# Designing a minibinder against a RovC-like protein

The target is the T6SS transcription factor RovC-like DNA binding domain-containing protein from Alphaproteobacteria.

Target sequence: MSATGTTPIADLAPQSDDLTDYDHAHMTLYLRLYDAAESGASLQEVGEILFGIDAAKEPERAKRMYDSHLARARWMTEHGYRKLLEGGNG

Starting binder: SMKKLFKKILKAFEEYLETNEVDFTNALEFLDIAGGSEKYEELNFMLPKLRIIHIAIAQNPNSKKIKKEFKEEVEKFIKEIKKVIKKL

In silico complex, binder last:
């Protein structure tokens, strides 16, 4: 499946206990966000570079996108990786 | 060139099989350049998965199961990236 980069980025990442099609399509986004948070990047930088939005103009949307996707990225490394290993035979 | 970048990525993952350490620098560079692109579809799928699992290893340092599973995924990736390099 080559849906990565063609699926629009939602304001809110999934909160499912399972991997979703959205997750498979945005794993690179999760990694970039994980690394950006570890590096201390600002909401303005992340919003522009990763989400394509202007946090100064849409601060509440930028924060929702950041918080939900970072939470999902952390869930991926803490729990979701097991689902990736189980579903790797797809 | 992409061929040069892929050879560096391949070397990094081959080194994992000998040392149990892998440097993701070149893989992350590839994802910055070509992430989401249809052109290298399988690599774009496998590399984020490998990185996520690798981070999980650091979060679970006593798990031999995760390390074994990661090694298996690395072996699959090495086979795939060799095929891609050969076509370039």
């Amino acid at each position: 499946m080559s849906a990565t980069g063609t699926t629009p980025i939602a304001d809110l990442a999934p909160q499912s206990d399972d991997l979703t099609d959205y997750d498979h399509a945005h794993m690179t986004l999760y990694l970039r966000l994980y690394d950006a948070a570890e590096s201390g990047a600002s909401l303005q930088e992340v919003g522009e570079i990763l989400f394509g939005i202007d946090a100064a103009k849409e601060p509440e949307r930028a924060k929702r996108m950041y918080d939900s996707h970072l939470a999902r990225a952390r869930w991926m490394t803490e729990h979701g990786y097991r689902k990736l290993l189980e579903g790797g035979n797809g | 060139s992409m061929k040069k970048l892929f050879k560096k990525i391949l070397k990094a993952f081959e080194e994992y099989l000998e040392t149990n350490e892998v440097d993701f620098t070149n893989a992350l560079e590839f994802l910055d350049i070509a992430g989401g692109s249809e052109k290298y579809e399988e690599l774009n799928f496998m590399l984020p998965k490998l990185r996520i699992i690798h981070i999980a290893i650091a979060q679970n340092p006593n798990s031999k199961k995760i390390k074994k599973e990661f090694k298996e995924e690395v072996e699959k990736f090495i086979k795939e990236i060799k095929k891609v390099i050969k076509k370039l």

All structures and outcomes here are computed predictions of the interface, and none is a laboratory measurement.

## Variant 1: A56V and E73Y

Binder A56, in helix 3, rests against target Y81, while E73 in helix 4 grazes target L85. Compared with the starting design, our first incumbent, the pair is predicted to be deleterious. V56 adds contact with target T77, but binder Q59 loses its hydrogen bond and packing there. The branched valine may crowd its neighbour away.

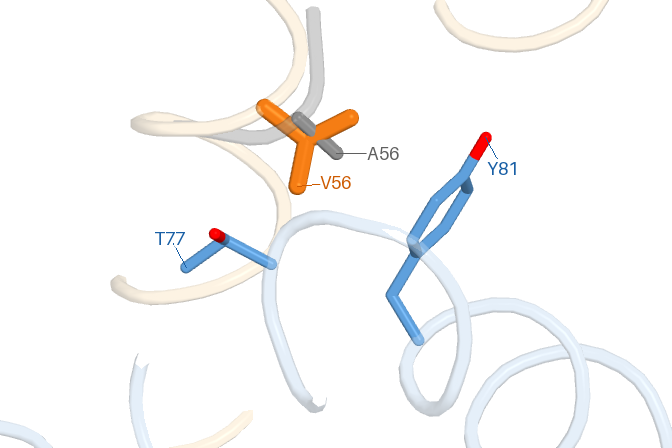
A56V near target T77 and Y81, with the old side chain gray, the new one orange and target residues blue. Dashes in these pictures mark polar contacts in a single prediction; the text goes by what most predictions agree on, which may be fewer bonds.

## Variant 2: I52T and E73F

Binder I52, in helix 3, nestles among target M27, L31, M76, T77, Y81 and L84; E73 brushes target L85. Computed binding goes down. T52 keeps only target M76, T77 and L84, and F73 finds no lasting partner. A smaller, polar threonine probably fills this largely hydrophobic pocket poorly.

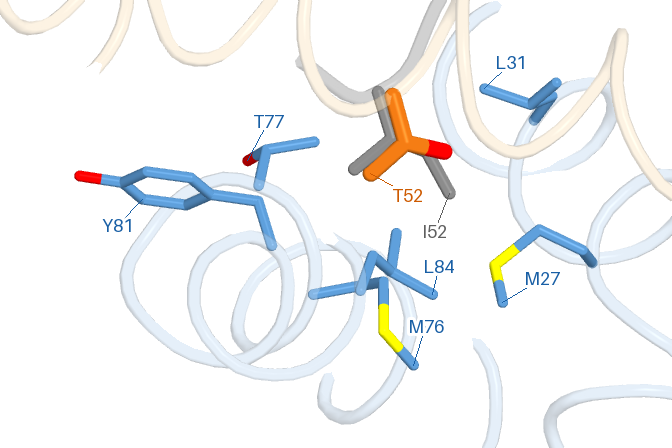
I52T among target M27, L31, M76, T77, Y81 and L84.

## Variant 3: R51P, I55V and N60E

In binder helix 3, R51 contacts target L31 and I55 contacts target Y34 and T77; loop residue N60 skims target Y81. The variant is predicted to destabilize the complex. P51 and V55 keep those partners, and E60 gains a hydrogen bond to target Y81 and a salt bridge to R82. Target T77 trades packing with binder Q59 for A56. Proline's disruption of helical hydrogen bonding may outweigh the gains.

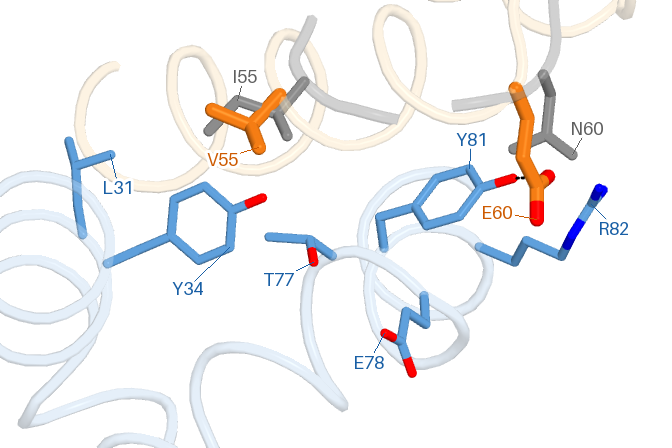
I55V and N60E with target L31, Y34, T77, E78, Y81 and R82.

## Variant 4: P48S and I66R

Binder P48 in helix 3 lies against target M27, and I66 in helix 4 against target Y81. These substitutions are predicted to be deleterious. Both contacts persist, though binder Q59 stops packing against target T77. R66 hydrogen-bonds to target Y81 but approaches the positively charged R82, so repulsion is a plausible cost.

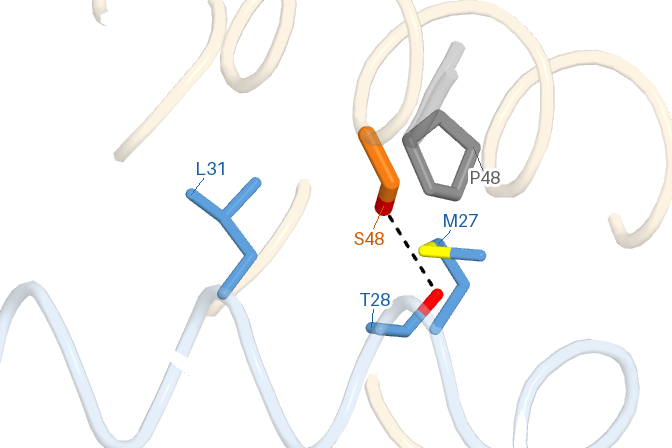
P48S beside target M27, T28 and L31.

## Variant 5: Q59H and E69M

Binder Q59 in helix 3 packs against and hydrogen-bonds to target T77; E69 in helix 4 leans on target L85. Computed binding falls. The new residues preserve these interactions, and H59 also reaches target E78, so the contacts do not explain the loss.

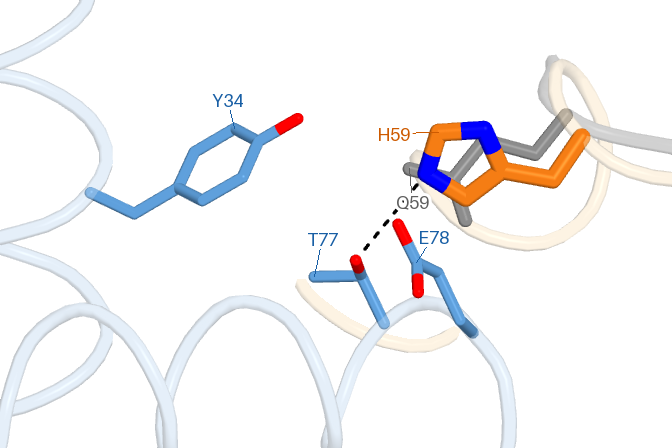
Q59H near target Y34, T77 and E78.

## Variant 6: E38Y and E41Q

Neither binder E38, in a loop, nor E41, in helix 3, touches the target consistently. The change is predicted to be neutral, and the incumbent stays. Y38 only grazes target S2 and Q41 remains unengaged, suggesting that both lie outside the working interface.

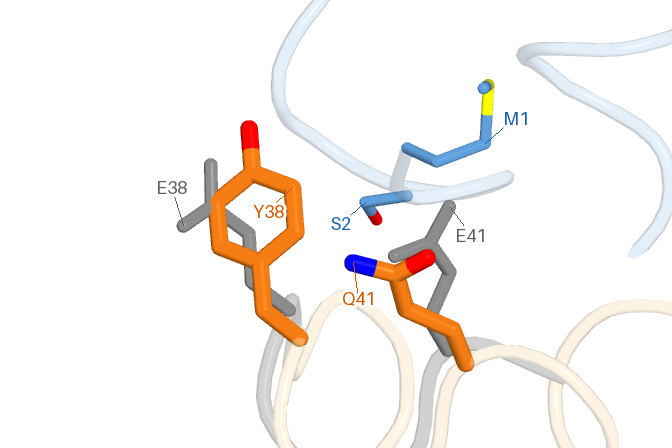
E38Y and E41Q with target M1 and S2.

## Variant 7: E69F and E73V

In binder helix 4, E69 packs against target L85 and E73 just reaches it. The pair is predicted to destabilize the complex. F69 covers target L84 and L85, V73 loses touch, and binder K49 gains packing with target M27 and a hydrogen bond to H24. These contacts leave the decline unexplained.

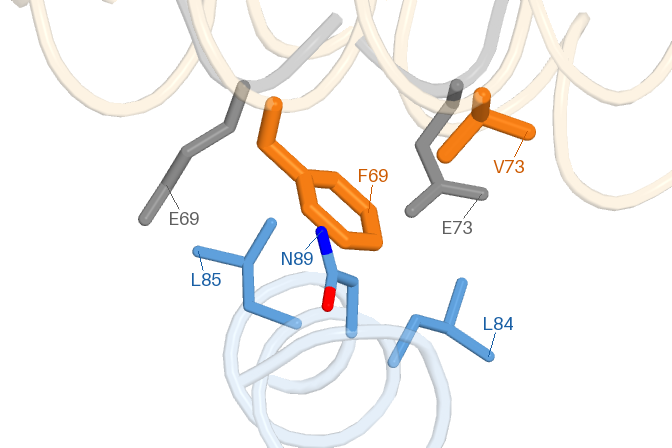
E69F and E73V near target L84, L85 and N89.

## Variant 8: P48A and I66L

Binder P48 meets target M27, and I66 meets target Y81. Computed binding goes up, and both substitutions enter the incumbent. A48 touches target L31 as well as M27, while L66 stays on target Y81. Alanine and leucine favor helices more than the residues they replace, which may help, though their contributions cannot be separated.

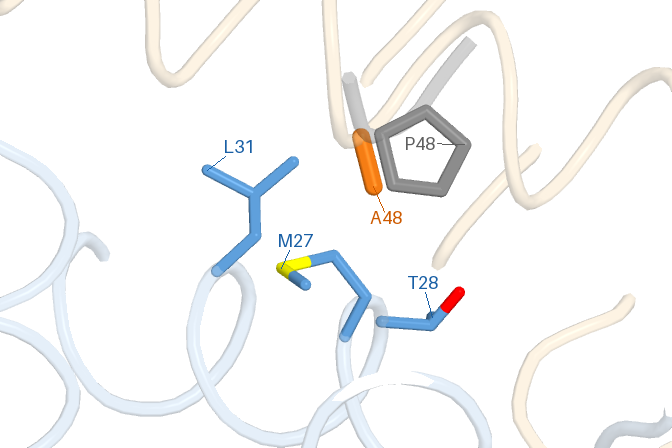
P48A beside target M27, T28 and L31.

## Variant 9: R51N and L66I

In the new incumbent, R51 lies along target L31 and forms a salt bridge with target D35; L66 contacts target Y81. The variant is predicted to be deleterious. Both positions keep their packing, but the short, neutral N51 cannot form the salt bridge. That loss, the return to I66, or both may be responsible.

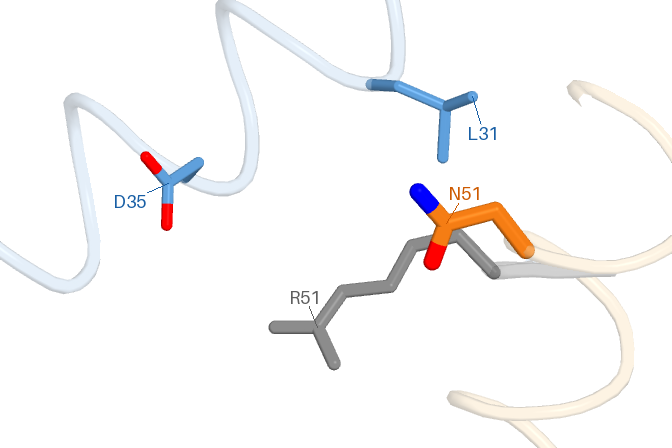
R51N near target L31 and D35.

## Variant 10: R51F and I53L

Binder R51 engages target L31 and D35, while I53, also in helix 3, touches target L85. Computed binding drops. F51 packs against target L31 and Y34, and L53 against target Y81 and L85. The extra nonpolar contact may not repay the lost salt bridge.

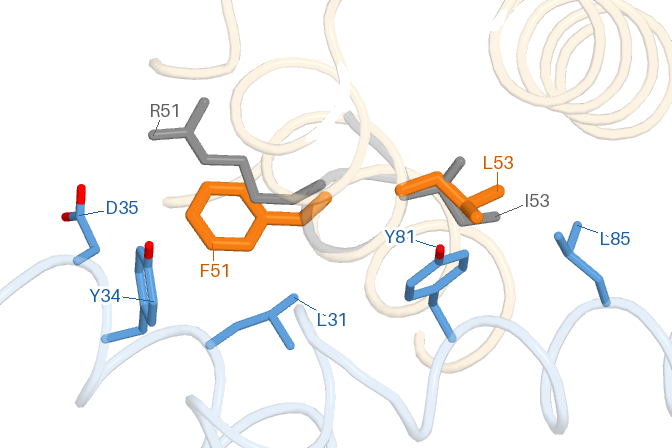
R51F and I53L with target L31, Y34, D35, Y81 and L85.

## Variant 11: F45L and A56V

Binder F45, in helix 3, sits against target H24, M27 and L84; A56 touches target Y81. The pair is predicted to be strongly deleterious. L45 only skims target H24 and M27, and V56 adds target T77. Binder I52 loses target L84, and Q59 again loses its hydrogen bond. Removing the ring probably compounds crowding by valine.

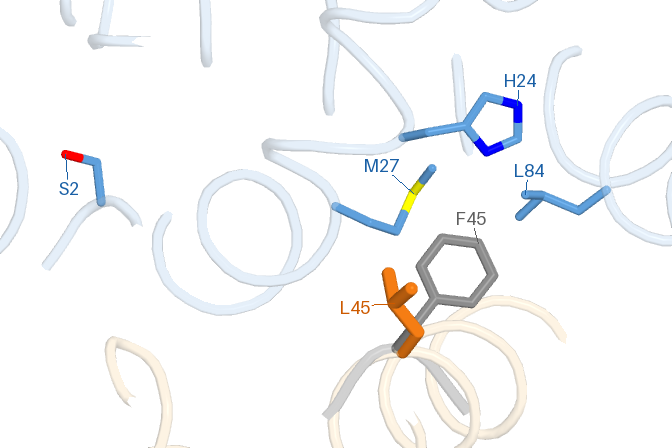
F45L among target S2, H24, M27 and L84.

## Variant 12: G36Y, F45Y and L66A

Binder loop residue G36 has no steady partner, F45 contacts target H24, M27 and L84, and L66 contacts target Y81. Computed binding goes down. Y36 grazes target L29, and Y45 exchanges target L84 for a hydrogen bond to H24. Binder A56 gains target T77, but A66 scarcely reaches target Y81 and binder I52 loses it. Poorer packing around that tyrosine is a likely cost.

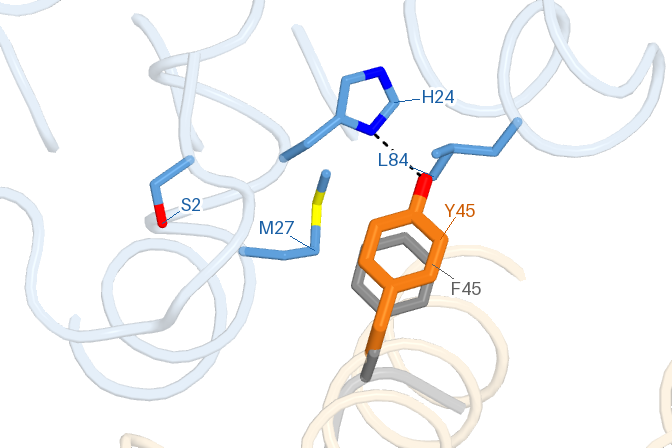
F45Y among target S2, H24, M27 and L84.

## Variant 13: F45R and E73D

The binder's F45 ring lies on target H24, M27 and L84, and E73 brushes target L85. This variant is predicted to destabilize the complex greatly. Neither new residue holds a steady contact. Charged, flexible arginine seems a poor substitute for a ring on this mostly nonpolar patch.

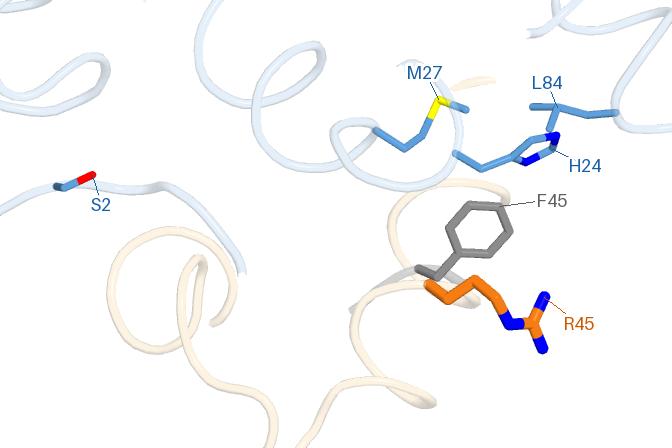
F45R among target S2, H24, M27 and L84.

## Variant 14: L28M and F45Y

Binder L28, in helix 2, lightly touches target D35, while F45 occupies the patch of target H24, M27 and L84. The pair is predicted to be beneficial and joins the incumbent. M28 grazes target L31 and D35. Y45 gives up target L84 but keeps H24 and M27, hydrogen-bonding to H24. A ring with an added polar bond plausibly helps; if so, the other substitutions in variant 12 mask that benefit.

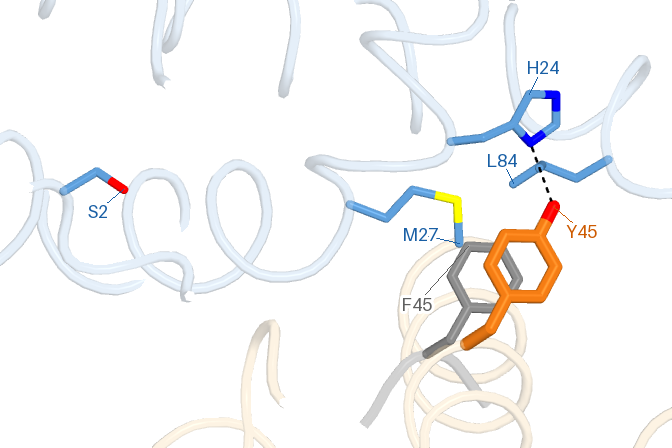
F45Y with target S2, H24, M27 and L84.

## Variant 15: K49V and I53W

Binder K49, in helix 3, packs against target L84 and hydrogen-bonds to its backbone; I53 contacts target L85. Computed binding falls sharply. V49 and W53 keep the packing, but the hydrogen bond disappears and binder I52 loses target L84. Valine's side chain cannot donate that bond, and bulky tryptophan may wedge the surfaces apart.

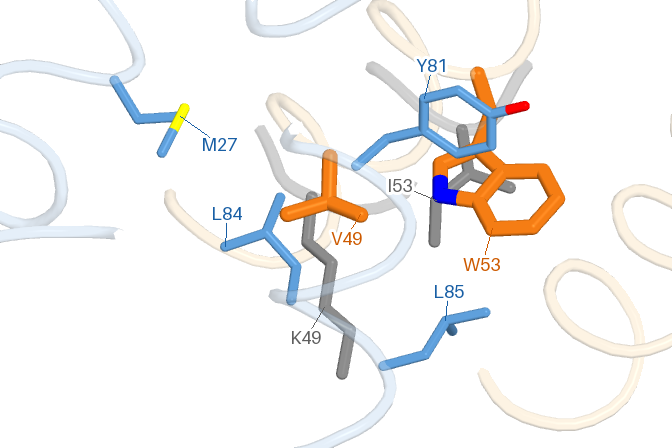
K49V and I53W near target M27, Y81, L84 and L85.

## Variant 16: D32T, G35D and I53V

Binder D32 in helix 2 forms a salt bridge with target R32, loop residue G35 skims target A3 and T28, and I53 contacts target L85. The variant is predicted to stabilize the complex and becomes the incumbent. Binder T32, D35 and V53 pack against target R32, T28 and L85, respectively. Binder M28 settles onto target L31, and K49 adds target L85. Closer packing at several sites may outweigh the lost salt bridge.

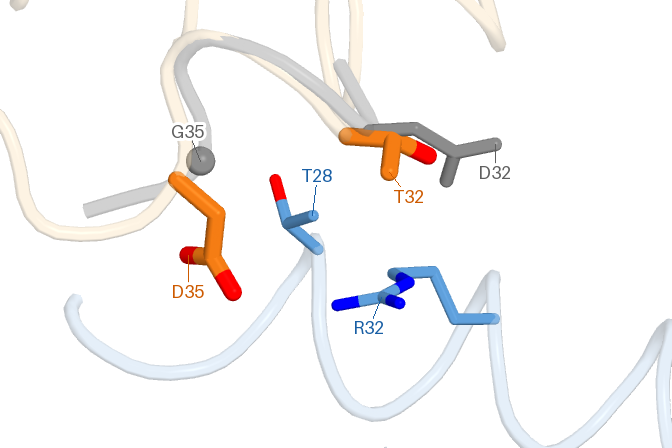
G35D and D32T beside target T28 and R32.

## Variant 17: L31N and I55W

The binder's own L31, in helix 2, grazes target T28 and L31; I55 contacts target Y34 and T77. The substitutions are predicted to be strongly deleterious. N31 keeps the light contacts and W55 adds target L31, but binder I52 loses target T77. Tryptophan may displace I52, and asparagine may weaken helix 2.

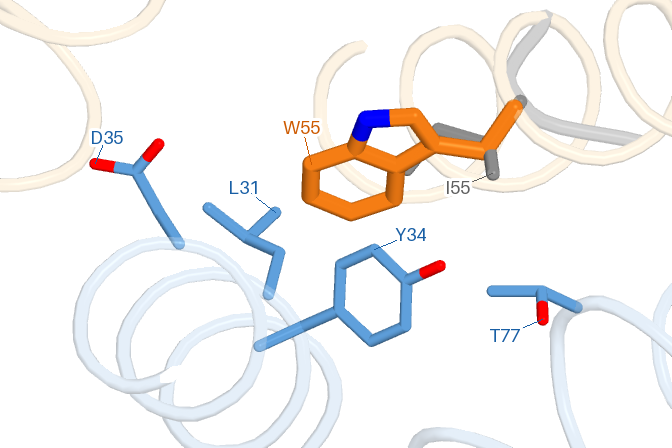
I55W near target L31, Y34, D35 and T77.

## Variant 18: M28S, V53I and A56V

Binder M28, V53 and A56 touch target L31, L85 and Y81, respectively. Computed binding goes down steeply. S28 loses its partner, I53 keeps target L85, and V56 adds target T77. Binder E38 reaches target G5 and Q59 hydrogen-bonds to target Y34, but K49 loses target L85 and I52 loses target T77 and Y81. Added bulk probably disturbs the central packing, while serine is too short to replace methionine.

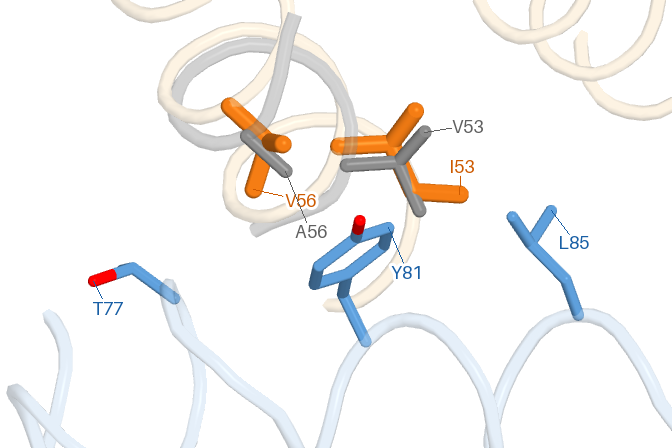
A56V and V53I near target T77, Y81 and L85.

## The final design

Variant 16 is the best design, with computed binding far above that of the start and a confidently predicted interface. It carries L28M, D32T, G35D, F45Y, P48A, I53V and I66L.

Final binder: SMKKLFKKILKAFEEYLETNEVDFTNAMEFLTIADGSEKYEELNYMLAKLRIVHIAIAQNPNSKKLKKEFKEEVEKFIKEIKKVIKKL

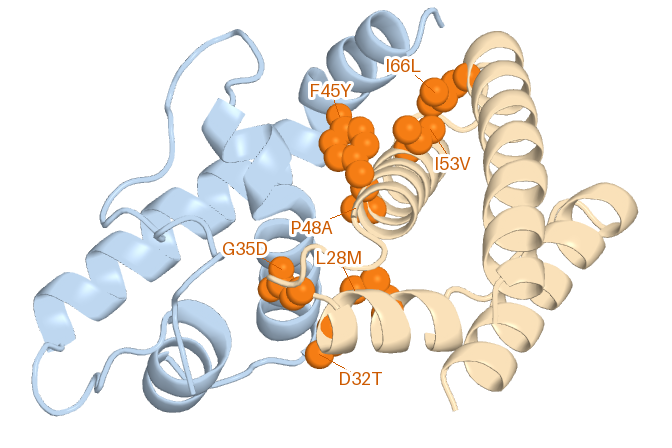
The final complex, with the target pale blue, the binder pale orange and side chains that differ from the start as orange spheres.

## What this target wants

The predictions favor an interface centred on binder helix 3, with hydrophobic I52 seated among target M27, L31, M76, T77, Y81 and L84. Around it they favor an aromatic ring at 45 against target H24 and M27, alanines at 48 and 56, and modest aliphatic side chains at 53 and 55. Binder Y45, K49 and Q59 supply hydrogen bonds to target H24, the L84 backbone and T77, respectively. Binder R51 packs against target L31, although its salt bridge is absent from the final model.

On the flanks, the favored design places binder M28 on target L31, T32 on target R32, D35 on target T28, L66 on target Y81 and E69 on target L85.

The predictions disfavor variants that remove the ring at binder position 45, shrink 52 or 66, replace R51, introduce valine at 56 or tryptophan at 53 or 55, or put arginine at 66 near target R82. Because substitutions always come in groups, these individual preferences remain inferences. Extra contacts often fail to raise computed binding, particularly when the packing around I52 suffers.